# Reshaping an antibody against an EF-hand domain-containing protein

The surface this antibody covers is mostly loop, bordered by strands and a little helix. It belongs to an EF-hand domain-containing protein, and it mixes charged side chains with small hydrophobic patches.

The target sequence: MTYAKHNAKRGAKSAAKKYYKHWAESGLGKGNVLMEARGEKIVRQVEIYGTKMVWADEHAHSDDRFLLADQPVSFLDFDEDDEISAREFEAAWKKAREATGYPV

The starting antibody variable domains: VH: EVQLVQSGAEVKKPGSSVKVSCKASGYTFTDFAVSWVRQAPGQGLEWMGEIIPIIDTAYYAQKFQGRVTITADESTSTAYMELSSLRSEDTAVYYCARSPFFHRTLLQYWGQGTLVTVSS VL: NFMLTQPHSVSESPGKTVTISCTRSSGSIDYYTVQWYQQRPGSAPTTVIYRDDNRFSGVPDRFSGSIDSSSNSASLTISGLKTEDEADYYCQSADYSNDELVFGGGTKLTVL

Modelled complex:
Amino acid sequence: MTYAKHNAKRGAKSAAKKYYKHWAESGLGKGNVLMEARGEKIVRQVEIYGTKMVWADEHAHSDDRFLLADQPVSFLDFDEDDEISAREFEAAWKKAREATGYPV
Amino acid sequence: EVQLVQSGAEVKKPGSSVKVSCKASGYTFTDFAVSWVRQAPGQGLEWMGEIIPIIDTAYYAQKFQGRVTITADESTSTAYMELSSLRSEDTAVYYCARSPFFHRTLLQYWGQGTLVTVSS
Amino acid sequence: NFMLTQPHSVSESPGKTVTISCTRSSGSIDYYTVQWYQQRPGSAPTTVIYRDDNRFSGVPDRFSGSIDSSSNSASLTISGLKTEDEADYYCQSADYSNDELVFGGGTKLTVL
């Protein structure tokens, strides 16, 4: 499932990190996905469905159902309203790691 | 243990249709997508399409649009691929494969394959 | 609308290292993930590498994946080559503009 979208970020060329949050739905119900992007690649991800949390990074994941997104950022359906702070992402990351028994 | 068990080999005449089944076990069927990939004798792999059971939505490769129908039956944890207007060049082994819902490009586990032979 | 080009065949002796290339014809390989699959004769494919360099469950650490941005290519490297590694290997990436998966043409690895 892919929603094609033209690249809206002109001049974004560095490995500077950006953070996004968007509503999501899965077999665990309705919730949100939070993403850390480095350029066009998603490098960390948290999904929260009520009290259930899952996380993934480039090498590991808490649940085989919820792997790191492989779409380029420009093909994800994010706009400026979806952008969040690093602080909000890191808080969610810490919670998800703790909830699944992993160090922070 | 994740398993994808496909229906048996079929011999078909040109112009007919074939419907291959793929029964999933060892996981929650609606948490994943199912793709279909074929391989003609001595040839490479060719993606045909996928079904995302939780939203009941199928996507098809442009080459097969209009001839392939991919469906899922959640109650039996079974995906189906139907290819119509068969030609001799449709002779191939047809595979189903499970992919993560969010990471749709990875084919994690594969069925054993179903040989479909189209001969006059 | 891109192609993934692999060598038709490669061969190497047991215990040695082989590298199988996969060159993307258009679009930057840095923006897309590459998967690798192994298919032994008469068998279904099995998953080896996903997201460029991650080994799938049960895959020995002598299998590794890498990306070379300058040549716009991915590579599968098999060290300590064993006779059981004799198989066809396919790289794969997604074409997000057309909602399709694209496979390379496959590489036959012979272990002699």

Residues are numbered sequentially along each chain. At the start, the third binding loops of the heavy and light chains meet over the target's stretch from Leu67 to Phe75. Every structure and binding effect here is computed, not measured.

## Light Tyr96Phe and Asp99Gln

Light Tyr96 hydrogen-bonds to target Asp70 and lies against it, Gln71, Pro72 and Phe75. Light Asp99 has no lasting contact. Is it true that Tyr96Phe with Asp99Gln would impair recognition?

No, predicted recognition stays about the same, and the start remains the working design. Phe96 gives up Asp70 but keeps its other neighbours. The antibody shifts, gaining heavy-chain backbone bonds to Asp70 that may offset the loss.

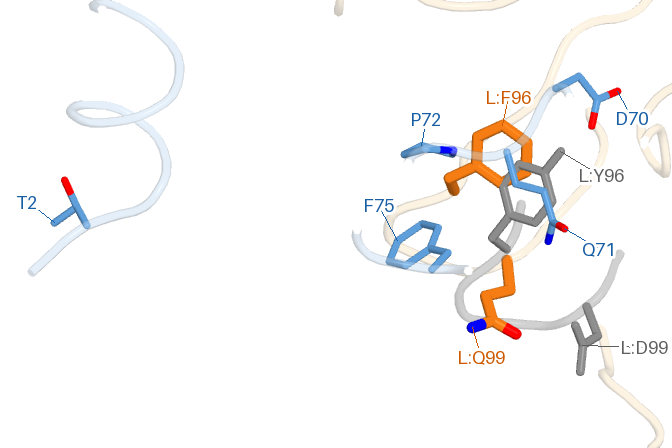
Light Tyr96Phe and Asp99Gln, with old side chains gray, new ones orange, and target residues including Asp70, Pro72 and Phe75 blue. Each close-up shows one of several predicted models, with close polar atoms joined by dashes; the text goes by what most predictions agree on, which may be fewer bonds.

## Heavy Phe102Leu and light Tyr96Arg

Heavy Phe102 grazes a patch including target Val33, Met35 and Ala69, while light Tyr96 covers Pro72 and Phe75. Do leucine and arginine, respectively, impair binding?

Yes, predicted binding is impaired. No reliable pose emerges, so contacts cannot explain why, though a charged arginine seems a poor match for proline and phenylalanine.

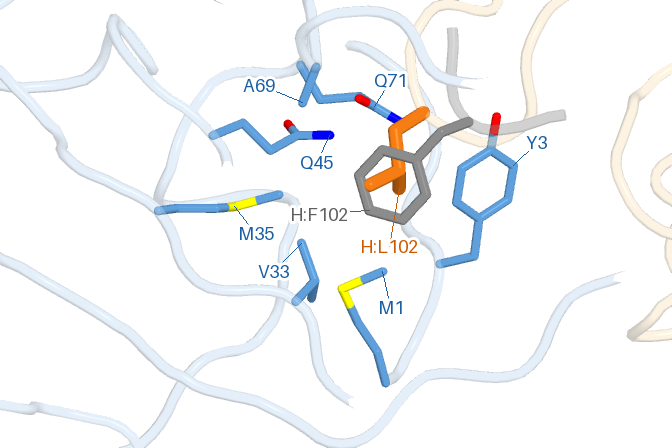
Heavy Phe102Leu, with target Val33, Met35, Gln45 and Ala69.

## Heavy Leu106Val with light Tyr32His and Asp53Leu

Light Tyr32 rests on target Pro72. Heavy Leu106 only brushes target Leu67, as light Asp53 does His59. Do these three changes reduce binding?

Yes, they are predicted to reduce it. The mutant's placement is uncertain, and no single change can be blamed.

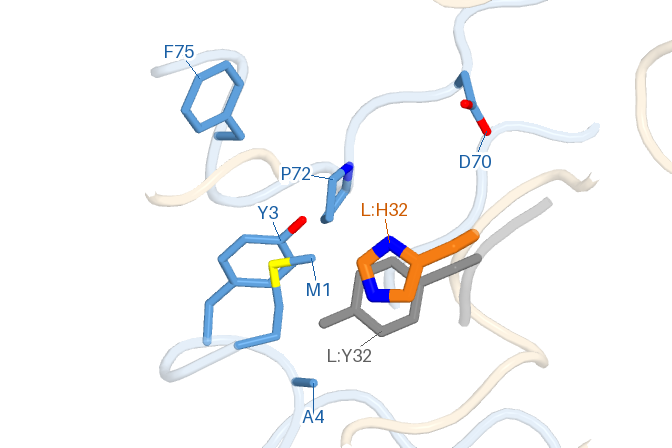
Light Tyr32His, with target Asp70, Pro72 and Phe75.

## Heavy His103Ser and light Tyr96Phe

Heavy His103 sits against target Leu67 and Asp70, and both it and light Tyr96 hydrogen-bond to Asp70. With serine and phenylalanine in their places, is binding up, down or flat?

Up, by a large predicted margin, and this becomes the working design. In a shifted pose, Ser103 bonds to the backbone of target Leu68, and the backbones of heavy Phe102 and Thr105 bond to Asp70. Phe96 covers target Gln71, Pro72 and Phe75.

The earlier Tyr96Phe mutant gains those Asp70 bonds without improving. That suggests the small serine matters, perhaps by letting its loop settle, though it may need Phe96 alongside.

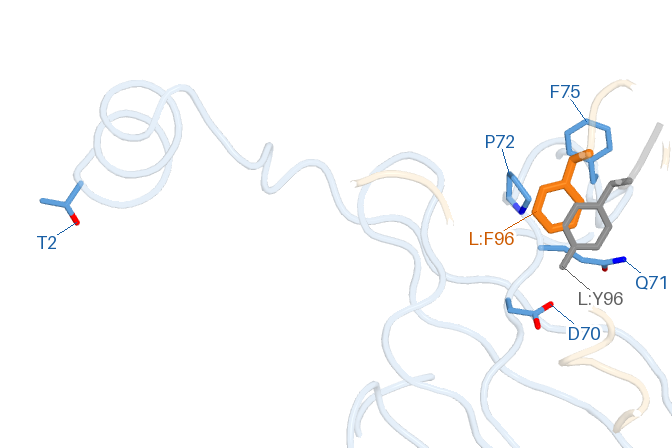
Light Tyr96Phe, with target Asp70, Gln71, Pro72 and Phe75.

## Heavy Phe102Leu and Thr105Ser

Heavy Phe102 now contacts target Val33, Met35, Glu47 and Ala69, while heavy Thr105 touches and hydrogen-bonds to Asp70. Trimming them to leucine and serine would impair recognition: true?

Not true; modelled recognition holds, and the working design is unchanged. Leu102 packs against Ala69 alone, but both positions keep their bonds to Asp70, which seem to matter more than bulk. This also casts suspicion on light Arg96 in the earlier Leu102 mutant.

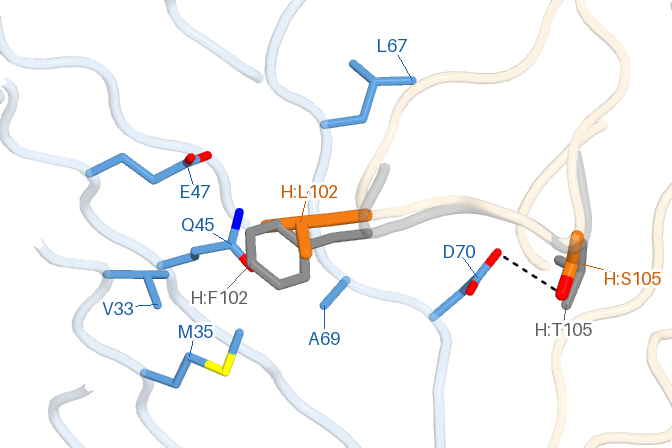
Heavy Phe102Leu and Thr105Ser, with target Val33, Met35, Ala69 and Asp70.

## Heavy Asp31Glu and light Arg51Trp

Heavy Asp31 touches target Ser26 and bonds to the Gly27 backbone. Light Arg51 lies along target Glu58 and Leu68, bonding to the latter's backbone. Do a longer acid and a bulky tryptophan impair binding?

Yes, severely in the prediction, with no dependable pose to inspect. Losing a flexible positive side chain beside Glu58 is a plausible cause, but Asp31Glu may contribute.

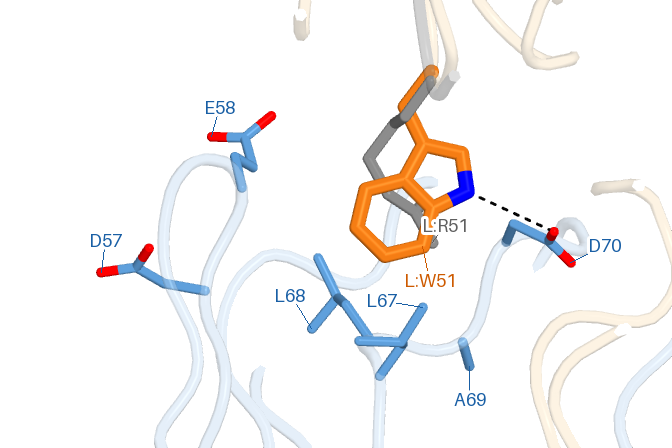
Light Arg51Trp, with target Asp57, Glu58, Leu68 and Asp70.

## Heavy Arg104Lys and light Arg51Tyr

Heavy Arg104 bonds through its backbone to target Asp70, and light Arg51 spans Glu58 and Leu68. Do lysine and tyrosine there reduce binding?

Yes, computed binding falls. The pose moves and Lys104 scarcely reaches Asp70. Tyr51 keeps the Leu68 bond and adds one to Asp70, but leaves Glu58. The new contacts apparently do not replace what the arginines supply on this acidic surface.

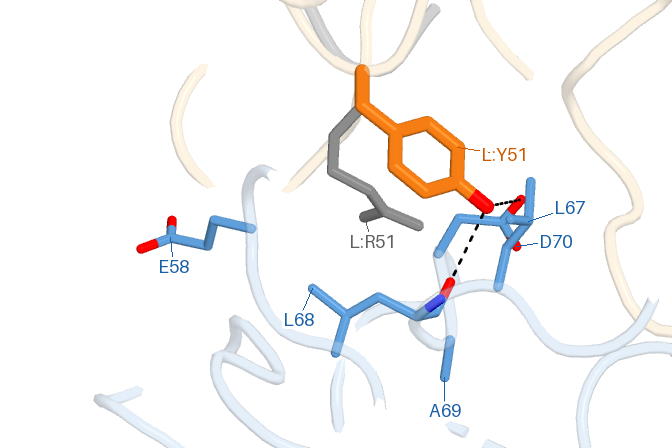
Light Arg51Tyr, with target Glu58, Leu67, Leu68 and Asp70.

## Light Tyr31Ile and Asp99Asn

Light Tyr31 only skims target Lys41, and light Asp99 has no regular partner. Do Tyr31Ile and Asp99Asn send binding up or down, or leave it flat?

Up, by prediction, and both join the working design. Ile31 meets target Pro72, while Asn99 still makes no lasting contact. A compact hydrophobic side chain may fit better, and shedding a negative charge could also suit this acidic site.

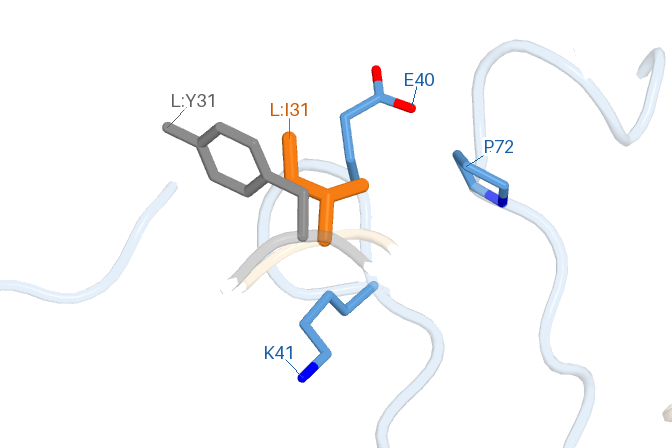
Light Tyr31Ile, with target Glu40, Lys41 and Pro72.

## Light Tyr50Phe and Asn54Tyr

Light Tyr50, in the framework, just reaches target His61, and light Asn54 lightly touches Glu58 and His59. Is it true that Tyr50Phe with Asn54Tyr would impair recognition?

True, predicted recognition suffers. Yet Phe50 gains packing with target Leu67, and Tyr54 with His59 and His61. These added contacts do not explain the decline.

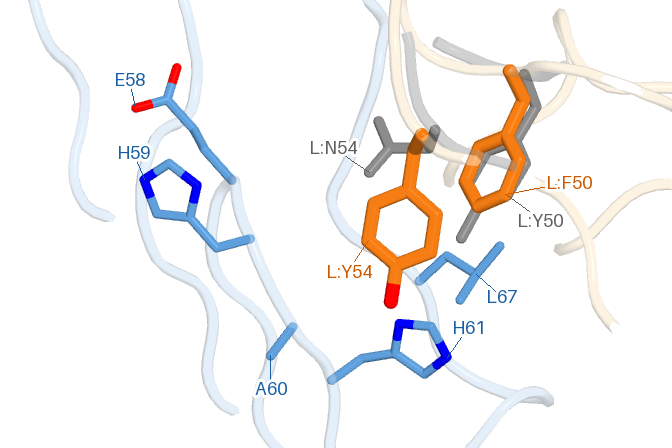
Light Asn54Tyr and Tyr50Phe, with target Glu58, His59, His61 and Leu67.

## Heavy Ile54Leu, Phe102Leu and Thr105Ser

Heavy Ile54, in the second binding loop, rests on target Glu25. Heavy Phe102 covers the patch around Ala69, and heavy Thr105 holds Asp70. Does adding Ile54Leu to the earlier trimming impair binding?

No, predicted binding improves, and all three changes carry forward. Leu54 meets target Ser26, while Leu102 and Ser105 preserve the Asp70 bonds. Heavy Asp31 regains a salt bridge to target Arg65 that the starting design has. Since the trimming alone is neutral, leucine's shape at 54 is the likely help, although the light chain has also changed since that comparison.

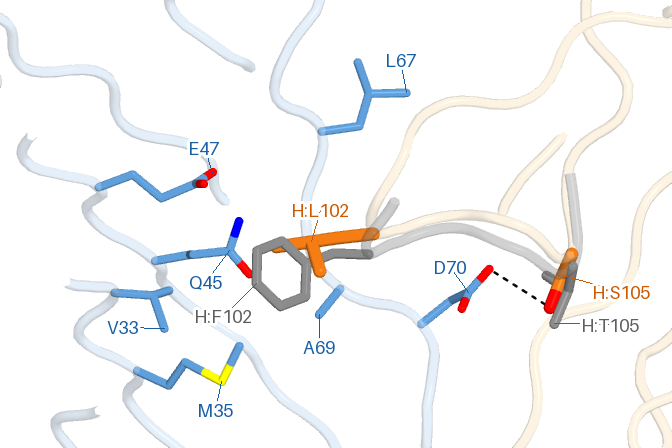
Heavy Phe102Leu and Thr105Ser, with target Val33, Glu47, Ala69 and Asp70.

## Light Tyr32Val, Asp53Tyr and Phe96Val

Light Tyr32 and Phe96 share target Pro72, with Phe96 also covering Asp70, Gln71 and Phe75. Light Asp53 grazes His59. Do these changes reduce binding?

Yes, modelled binding drops. Both valines reach Pro72, but Val96 loses Asp70 and Gln71, and Tyr53 finds no stable partner. Heavy-chain contacts with target Ser26 and Arg65 also vanish. The valines may be too small to brace the interface as the rings do.

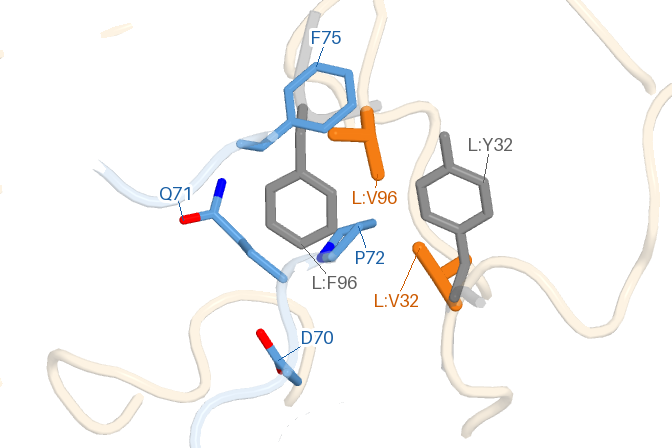
Light Phe96Val and Tyr32Val, with target Asp70, Gln71, Pro72 and Phe75.

## Light Tyr50Ile and Phe96Trp

Light Tyr50 brushes target His61 and Leu67, while light Phe96 occupies the patch around Pro72. With isoleucine at 50 and a larger ring at 96, is binding up, down or flat?

Down, in the prediction. Trp96 touches the same residues as phenylalanine, and Ile50 has no persistent contact, so the contacts reveal little. Tryptophan may fit less comfortably, or the framework ring may support nearby loops.

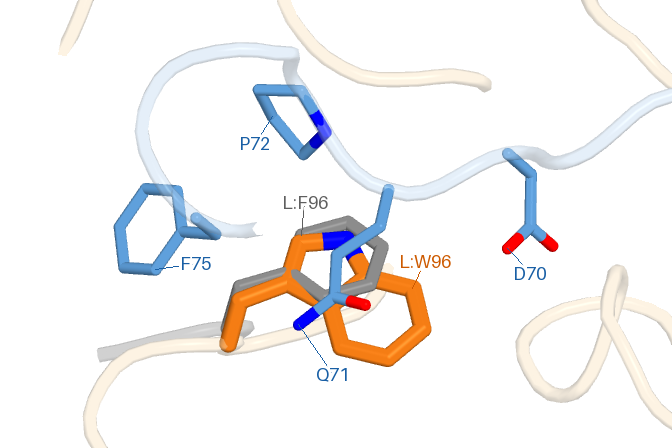
Light Phe96Trp, with target Asp70, Gln71, Pro72 and Phe75.

## Heavy Leu54Ile and light Ile31Tyr

Heavy Leu54 touches target Ser26, and light Ile31 now leans on Glu40. Restoring their starting residues would impair recognition: true?

True, recognition is expected to weaken. Ile54 returns to target Glu25, Tyr31 loses steady contact, and the salt bridge from heavy Asp31 to target Arg65 disappears. At least one of Leu54 and Ile31 therefore seems to earn its place.

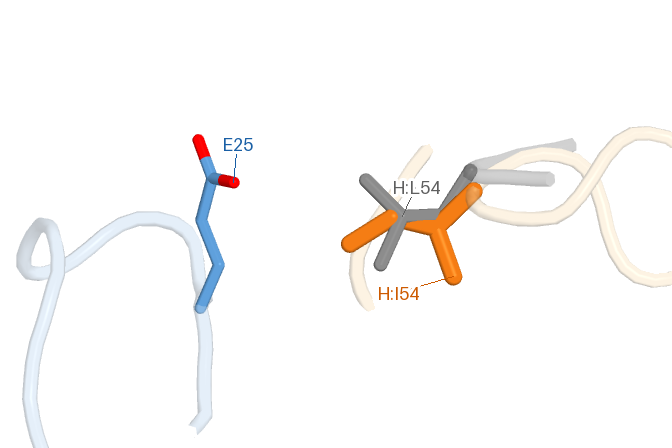
Heavy Leu54Ile beside target Glu25, with the old antibody laid onto the new pose.

## Heavy Leu102Asn and light Ile31Leu

Heavy Leu102 contacts target Ala69 and bonds backbone to backbone with Asp70. Light Ile31 touches Glu40. Do asparagine and leucine, respectively, impair binding?

No, predicted binding is left intact, and the working design stays. Leu31 keeps Glu40. Asn102 trades its old contacts for hydrogen bonds to target Glu47 and the Leu67 backbone, while heavy Ser103 switches from Leu68 to Asp70. The new polar contacts probably compensate.

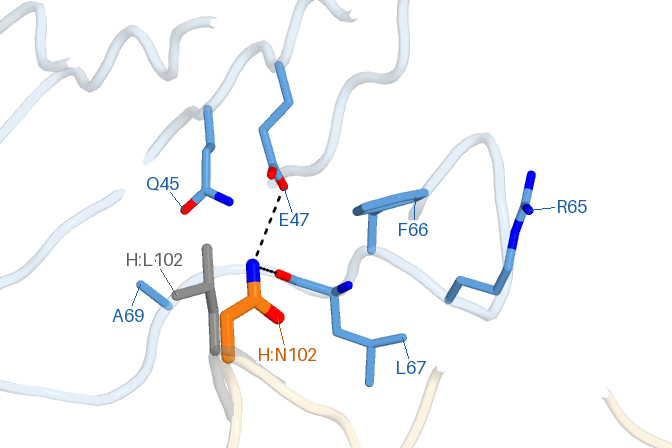
Heavy Leu102Asn, with target Gln45, Glu47, Leu67 and Ala69.

## Heavy Phe101Ile, Leu102Ile and Ser105Glu

Heavy Phe101 skims target Glu25, while heavy Leu102 and Ser105 both hydrogen-bond to Asp70. Do two isoleucines and a glutamate reduce binding?

Yes, computed binding falls sharply. Ile101 has no stable contact, and positions 102 and 105 lose their Asp70 bonds. Glu105 also puts a negative charge beside that aspartate. Repulsion in place of hydrogen bonding is the likeliest cause, though the isoleucines may share the blame.

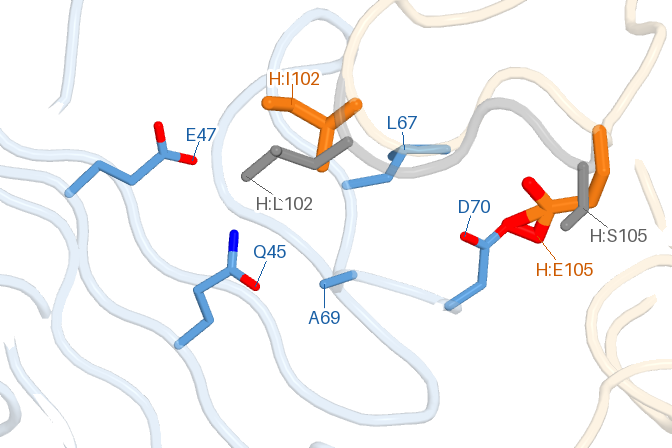
Heavy Leu102Ile and Ser105Glu, with target Glu47, Ala69 and Asp70.

## Heavy Phe29Leu and light Asp30Ser

Heavy Phe29 makes no sustained target contact, and light Asp30 bonds through its backbone to target Lys41. With leucine and serine in these first binding loops, is binding up, down or flat?

Up, as predicted for the pair, and both enter the working design. The contacts are unchanged and offer no explanation. Altered loop shape or less negative charge might help.

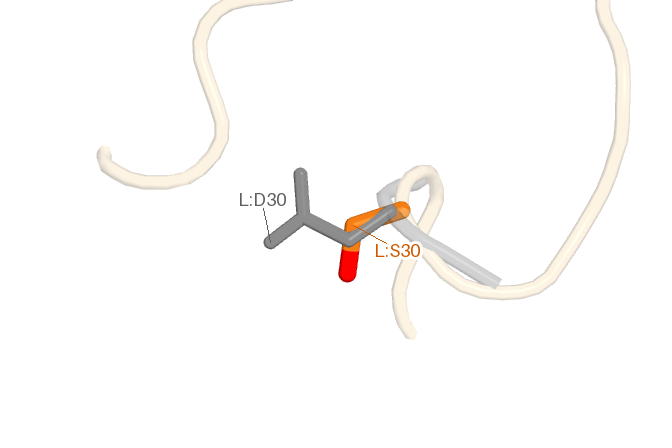
Light Asp30Ser, with no target residue close enough to draw.

## What this target wants from a binder

That last mutant is the best design overall, with far better predicted binding than the start and a confidently modelled interface. It carries heavy Phe29Leu, Ile54Leu, Phe102Leu, His103Ser and Thr105Ser, plus light Asp30Ser, Tyr31Ile, Tyr96Phe and Asp99Asn.

Its sequence: VH: EVQLVQSGAEVKKPGSSVKVSCKASGYTLTDFAVSWVRQAPGQGLEWMGEIIPLIDTAYYAQKFQGRVTITADESTSTAYMELSSLRSEDTAVYYCARSPFLSRSLLQYWGQGTLVTVSS VL: NFMLTQPHSVSESPGKTVTISCTRSSGSISIYTVQWYQQRPGSAPTTVIYRDDNRFSGVPDRFSGSIDSSSNSASLTISGLKTEDEADYYCQSADFSNNELVFGGGTKLTVL

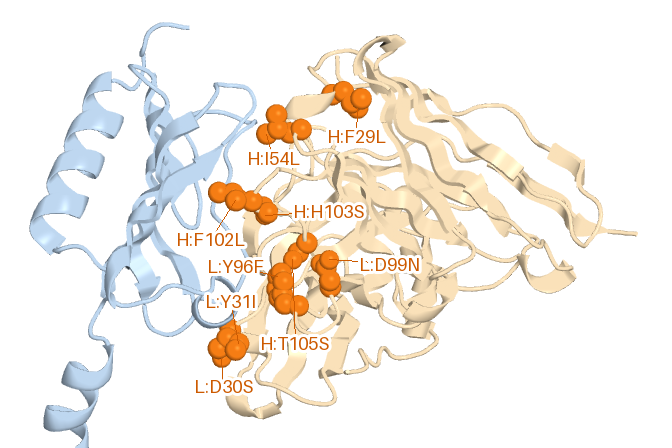
The whole final complex, with the target pale blue, the antibody pale orange and side chains that differ from the start as orange spheres.

The predictions favor holding target Asp70 with the backbone of heavy 102, 104 and 105, helped by serine or threonine at 105 and a small serine at 103. Heavy 102 is more forgiving, accepting phenylalanine, leucine or asparagine. Next door, they favor phenylalanine at light 96 over target Pro72 and Phe75, with light Tyr32 alongside.

Around that core, the favored design keeps light Arg51 against target Glu58 and Leu68, light Asp52 paired with Lys41, light Asn54 bonded to His59, and heavy Asp31 near Arg65. It places leucine at heavy 54 and an aliphatic side chain at light 31.

Because the changes come in groups, the warnings are inferences. The predictions argue against an acid at heavy 105, an aromatic ring at light 51, and arginine, valine or tryptophan at light 96. They also discourage adding bulk just to gain contacts, since a mutant can touch more of this target and still be predicted to bind less well.